# A minibinder against a Methanotrichaceae ferredoxin

The target is a 4Fe-4S ferredoxin, an iron-sulfur binding protein from Methanotrichaceae.

Target sequence: MKGTEEGLLRILAVDEDECIGCRACSNLWPEISAAVGLSDRGAKRTIRFPRSIEEFEARIAEGLVEACPTGAISFGLADELPGEESFALTFEMVRCRICGRPFATKKEMEYIRDRLPEPVQARGSAASWMDLCTGCRQDVGRNAAARGLIVARSWPRR

Starting binder: SELKEKLKEFLKFLKKMVSPEHSELRDIIEDLIDEADEVETEEELDELMDMVLEAAPEVMDANQ

Predicted structure:
Amino acid sequence: MKGTEEGLLRILAVDEDECIGCRACSNLWPEISAAVGLSDRGAKRTIRFPRSIEEFEARIAEGLVEACPTGAISFGLADELPGEESFALTFEMVRCRICGRPFATKKEMEYIRDRLPEPVQARGSAASWMDLCTGCRQDVGRNAAARGLIVARSWPRR
Amino acid sequence: SELKEKLKEFLKFLKKMVSPEHSELRDIIEDLIDEADEVETEEELDELMDMVLEAAPEVMDANQ
């Protein structure tokens, strides 16, 4: 074996301060799982990550680093697994203003609010979509627009 | 301008949020990033802001 890292494990690391709990990484790798738990202390999303990635999955490792919108994912090399086979991060969730269902993590929405420029936030109903789940947002839009035959084509055609 | 650059950076964030299976949405965001480089007038900037406002919730919906 020439120039290989044989005998070393690729150890997944997620910076819990940088991770916003958006679960975009799970779209690339189904081994990453997310679940929402409800309690009398609120709703929380837990994202569980495998501790390591096999060498034949090295392209997945590169893809995960690229896919993380906040740069929270990295990899290191180790002789052995530094603990359990998986680890989890837990995020407090925000609830829909209308139906009370959790729809996003608090950190995710704070990140968006901090990065979406104020002039954009001042236009239209931007603030309302930030506190509504998908279903309620679409119902409000359908009531305000669809009954008046407004075409919901929002994307540029190039 | 600084607003244009902030919009461009937000679009790059949105692009990373989009699942690979939503290729049409990703292509639209990539086109918006390219269009942001060509923005010169206030009217063009206003149009870019409207497109970003429409794209953000669609990306969040697609990532659910």

All structures and binding effects described here are computed predictions, not measurements.

## Helix 1 and the binder's C-terminal end

The first variant is K6H/F13M, in the binder's helix 1. K6 only grazes target P117, while F13 rests against target P69, Y111 and I112. The pair is predicted to be tolerated, and the starting sequence remains the working design. H6 is as peripheral as the lysine, and M13 keeps Y111 and I112 while exchanging P69 for R115. A flexible hydrophobic chain can apparently stand in for the ring here.

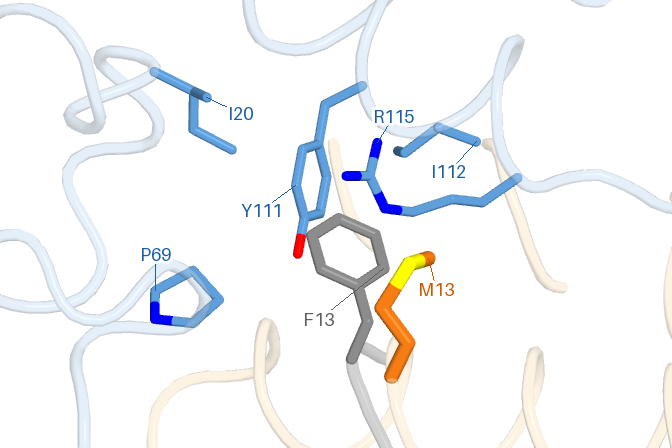
F13M beside target P69, Y111, I112 and R115, with the old side chain gray, the new one orange and target residues blue. Dashes in these pictures mark polar contacts in a single prediction; the text goes by what most predictions agree on, which may be fewer bonds.

E54Q/D61I removes two acids from helix 3. E54 brushes target W155, whereas D61 sits against target T134, hydrogen-bonds to it and forms a salt bridge with target R137. This variant is predicted to weaken binding and is dropped. Q54 makes only glancing contact with target A145 and L149, and I61 still lies on T134 but has no polar group to offer. The lost hydrogen bond and salt bridge are the likeliest cause, although the two replacements are not separated.

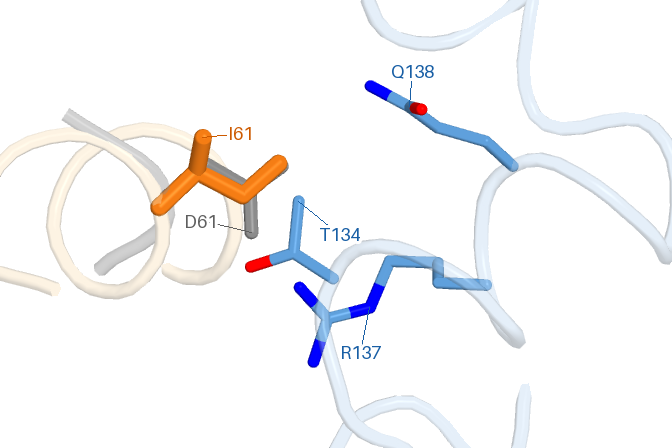
D61I with target T134, R137 and Q138.

Q64V changes the binder's C-terminal residue, which hydrogen-bonds through its backbone to target R23 and also bonds to the backbone of target F103. Predicted binding weakens, so glutamine stays. V64 hardly reaches either partner, and the binder shifts on the target. A short, nonpolar side chain cannot do the work of the glutamine amide, which probably helps hold this end in place.

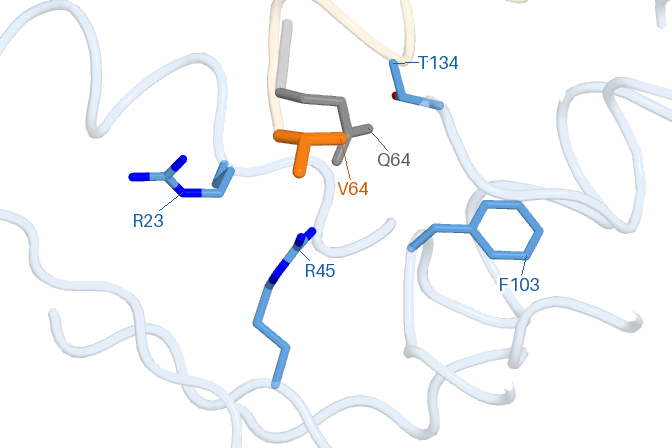
Q64V among target R23, R45, F103 and T134.

## Helix 2 and the target's C-terminal tail

In D31E/E35H, both positions lie on helix 2 near target R158: D31 just touches it, and E35 forms a salt bridge with it. The replacements are predicted to leave binding about the same and are not kept. E31 finds no lasting partner, and H35 only skims target P156 and R158. An exposed ion pair with the target's last residue may be worth little, since water competes for both charges.

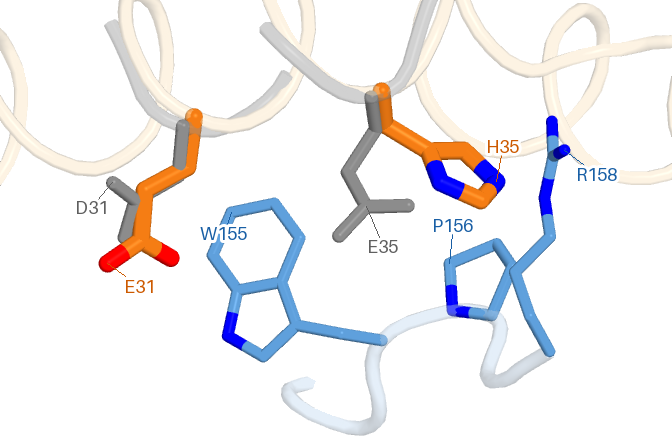
D31E/E35H near target W155, P156 and R158.

## The hydrophobic face around target I112, L116 and M130

F10Y/A56L enlarges a side chain on each of helices 1 and 3. F10 lies across target I112, R115 and L116, and A56 touches target W129. Together the replacements are predicted to strengthen binding, and this becomes the working design.

Y10 hydrogen-bonds to the backbone of target I112 and packs against R115, L116 and P117. L56 reaches beyond W129 to target L116 and M130. The binder also resettles, bringing its M17 onto target I112 and its M60 onto target M109. Leucine plausibly fills hydrophobic space that alanine leaves open, and the hydroxyl adds a polar anchor, but this variant cannot apportion the credit.

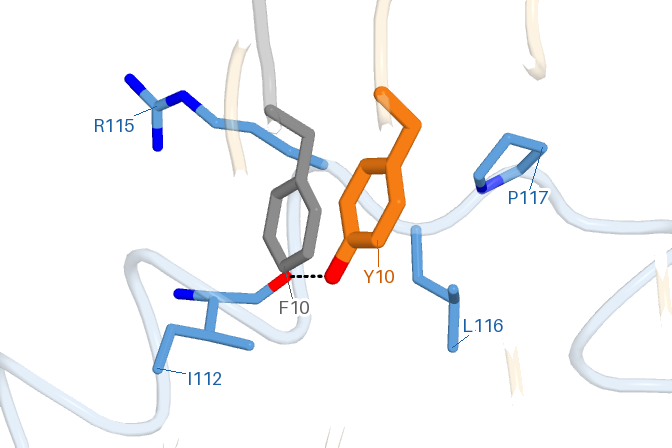
F10Y against target I112, R115, L116 and P117.

L7H alters a helix 1 leucine that makes only light contact with target P117 and V120. It is predicted to be severely damaging and is discarded. H7 actually packs against P117, so the contacts do not explain a loss this large. Leucine may support the binder's own helical packing, or the polar imidazole may be costly to shield from water here.

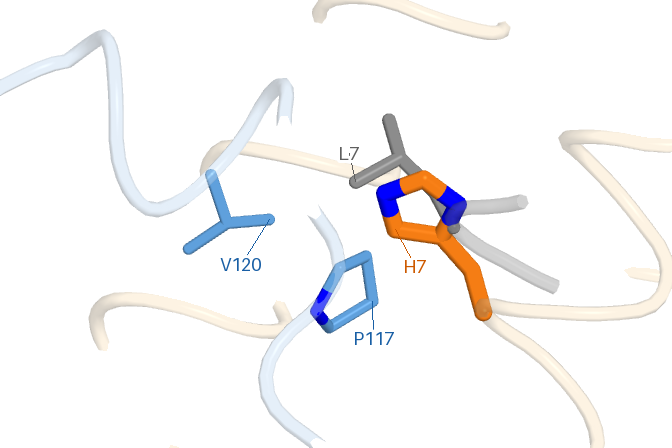
L7H beside target P117 and V120.

P57F replaces a helix 3 proline that sits against target W129 and R137. The change is predicted to be advantageous and joins the working design. F57 keeps both partners and adds target M130 and R142, while binder L56 moves off W129 and onto target I112. A broad aromatic ring should suit this mixture of hydrophobic side chains and arginines, whose flat guanidinium groups pack well against rings. Removing proline may also let the helix form more regularly.

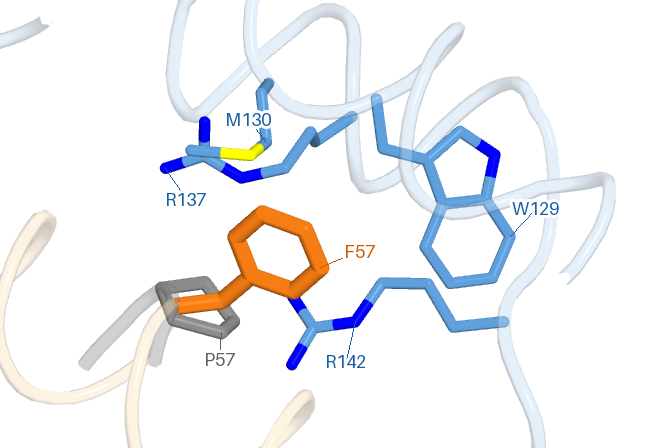
P57F with target W129, M130, R137 and R142.

L7H now returns on the F57 background, where L7 rests on target P117. The variant is predicted to weaken binding, though less drastically than before, and L7 stays. H7 keeps the proline contact, and binder I28, L32 and E58 even gain contact with target W155. Again the contacts offer no explanation, but two backgrounds agree in preferring leucine.

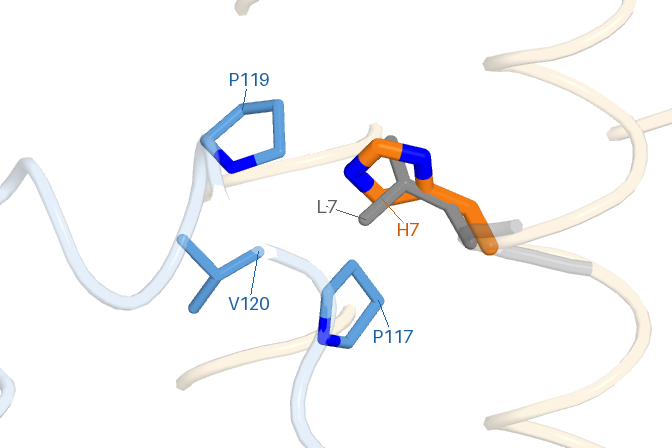
L7H near target P117, P119 and V120.

## Outlying positions and the helix 1 aromatic site

S23F puts a large ring at a helix 2 position that has no persistent contact with the target. Predicted binding is essentially unchanged, and the working design keeps serine. F23 finds no partner either, so its added hydrophobic surface presumably goes unused.

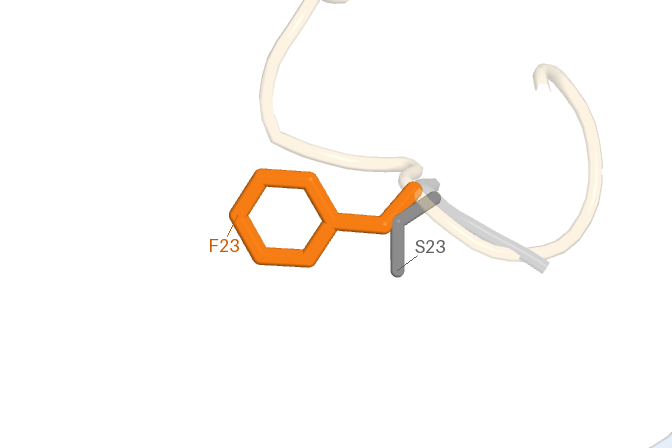
S23F, with no target residue close enough to be drawn.

E5R/Y10F reverses the charge at position 5, which makes no regular target contact, and removes the hydroxyl that bonds Y10 to the backbone of target I112. This combination is predicted to be tolerated, with no gain to carry forward. R5 stays clear of the target, and F10 packs against target I112, R115 and L116 as it did at the start. The hydroxyl therefore looks dispensable. That points toward L56 as the source of the earlier gain, though A56L is never tested alone.

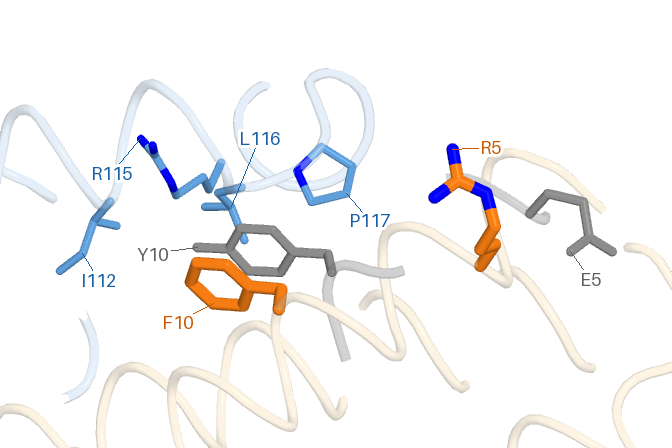
E5R/Y10F, with target I112, R115, L116 and P117 drawn.

## Along helix 3

E47D/M60F shortens an acid with no stable target partner and replaces a methionine that lies on target M109. The pair is predicted to be damaging and is set aside. D47 remains out of contact. F60 touches target M109, I112 and R137, but binder L56 and F57 both lose target M130. The rigid ring may crowd its neighbors out of their seats, so a residue can gain partners at the expense of the interface as a whole.

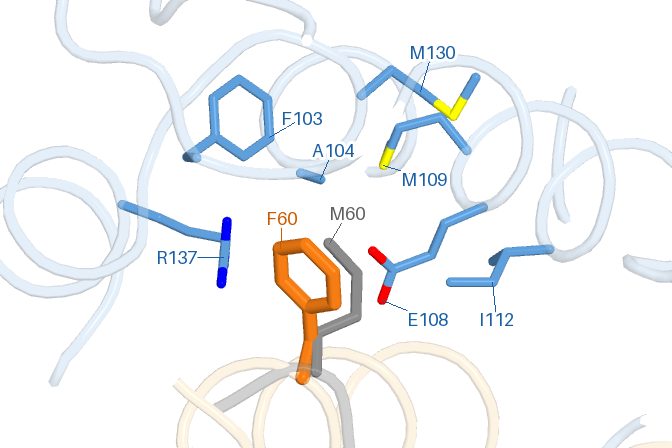
M60F surrounded by target F103, M109, I112, M130 and R137.

D46R/L56K introduces two positive charges. D46 forms a salt bridge with target R123, and L56 nestles against target I112, L116 and M130. The variant is predicted to weaken binding, so both original residues stay. R46 now lies against R123, like charge beside like charge. K56 touches the same residues as the leucine but brings an ammonium group into a nonpolar patch. Repulsion, the cost of taking that charge out of water, or both could be responsible.

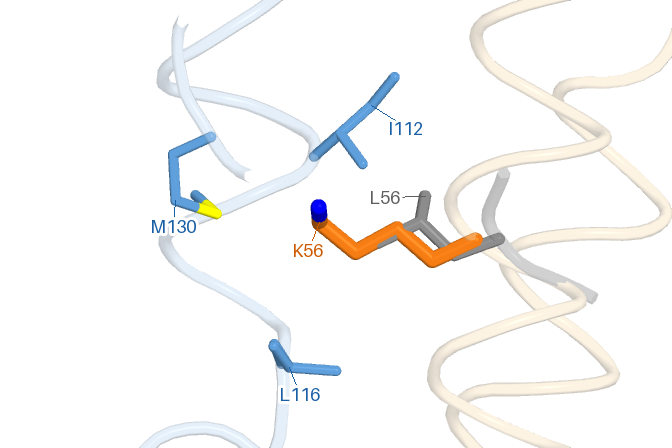
L56K against target I112, L116 and M130.

Next comes E47D alone, at a position where glutamate has no lasting hold on the target. It is predicted to make little difference and is not adopted. Aspartate makes no steady contact either, which suggests that M60F caused the loss when the two were combined.

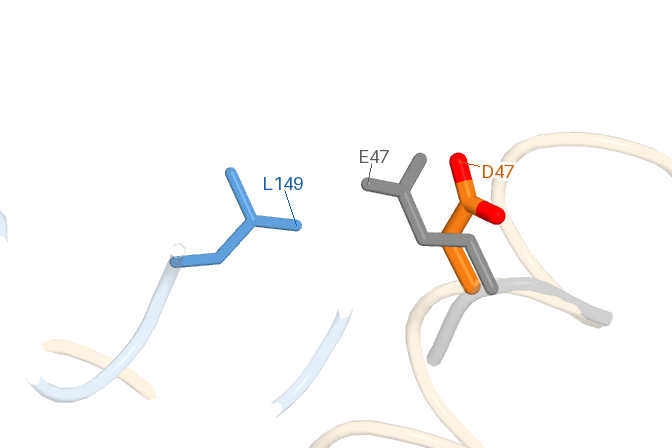
E47D near target L149.

D46S/E47L removes both neighboring acids, the one paired with target R123 and the one without a partner. The predicted effect on binding is neutral, and the working design stands. S46 hydrogen-bonds to R123, and L47 finds target L149 and P156. Helix 2 picks up contacts with target R153 and W155, while binder L56 and F57 lose target M130. Gains and losses may cancel, but a negative charge at position 46 does not appear essential in this combination.

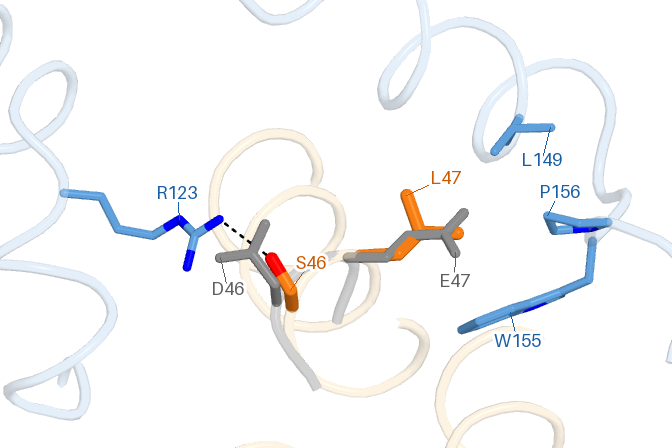
D46S/E47L with target R123, L149, W155 and P156.

D61V changes only the aspartate that hydrogen-bonds to target T134 and pairs with target R137. On its own, this replacement is predicted to be damaging, and D61 is retained. Like isoleucine before it, valine preserves the packing on T134 and gives up both polar interactions. The two results suggest that the carboxylate is what matters, although these branched side chains are also not ideal in a helix.

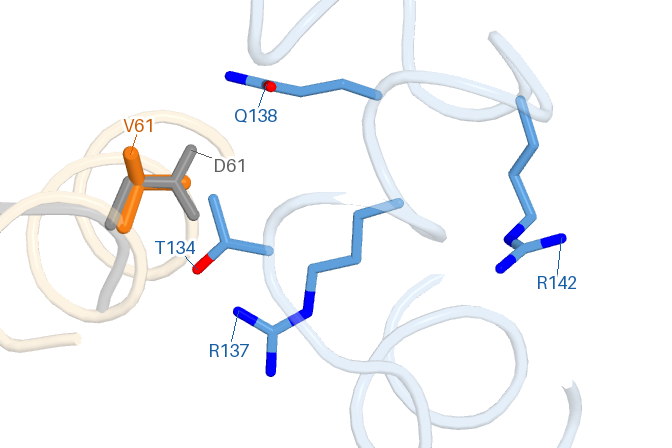
D61V beside target T134, R137, Q138 and R142.

## Helix 2 beside target I150

I28V trims a methyl group from a binder residue that packs against target I150. The replacement is predicted to be tolerated, and the working design is unchanged. V28 no longer holds onto the target, so this contact probably contributes little.

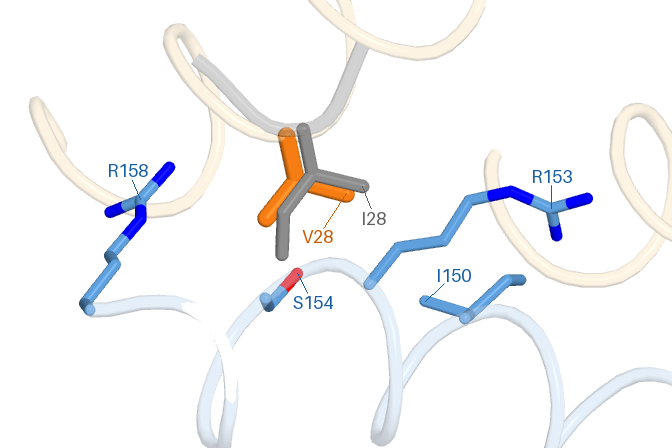
I28V near target I150, R153, S154 and R158.

## What this target asks of a binder

The best design overall is the starting binder with F10Y/A56L/P57F. It is predicted to bind more strongly than the start, and its interface is modelled with confidence.

Final binder: SELKEKLKEYLKFLKKMVSPEHSELRDIIEDLIDEADEVETEEELDELMDMVLEALFEVMDANQ

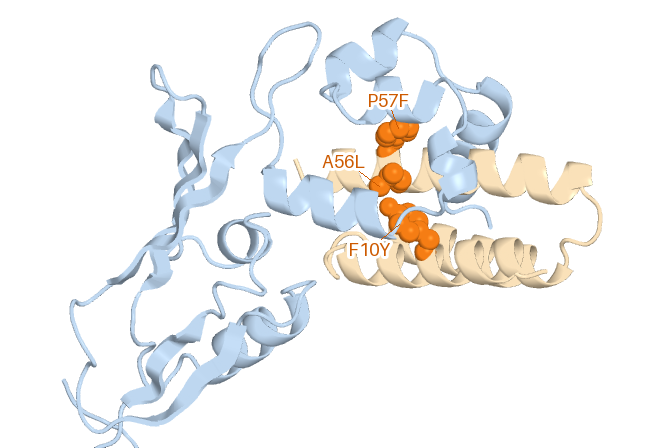
The final complex, with the target pale blue, the binder pale orange and the side chains that differ from the start as orange spheres.

The predictions favor a hydrophobic center built from binder helices 1 and 3. F57, the only beneficial replacement tested alone, spreads an aromatic ring over target W129, M130, R137 and R142. Beside it, leucine at 56 suits target I112, L116 and M130. Position 10 takes either tyrosine or phenylalanine against target R115 and L116, and position 13 accepted methionine as well as phenylalanine in the starting design. Leucine is preferred at 7, by target P117, and flexible methionine at 60, on target M109.

Around that center, the predictions favor specific polar anchors: aspartate at binder position 61 for target T134 and R137, and glutamine at 64 near target R23. Binder D46, D50, E54 and E58 also pair with target arginines in the final model, though none is tested alone. The tested helix 2 positions and position 47 are permissive, with no predicted gain from changing them.

The replacements to avoid, on these predictions, are histidine at binder position 7, small branched hydrophobics at 61 or 64, probably a rigid ring at 60, and positive charges placed together at 46 and 56.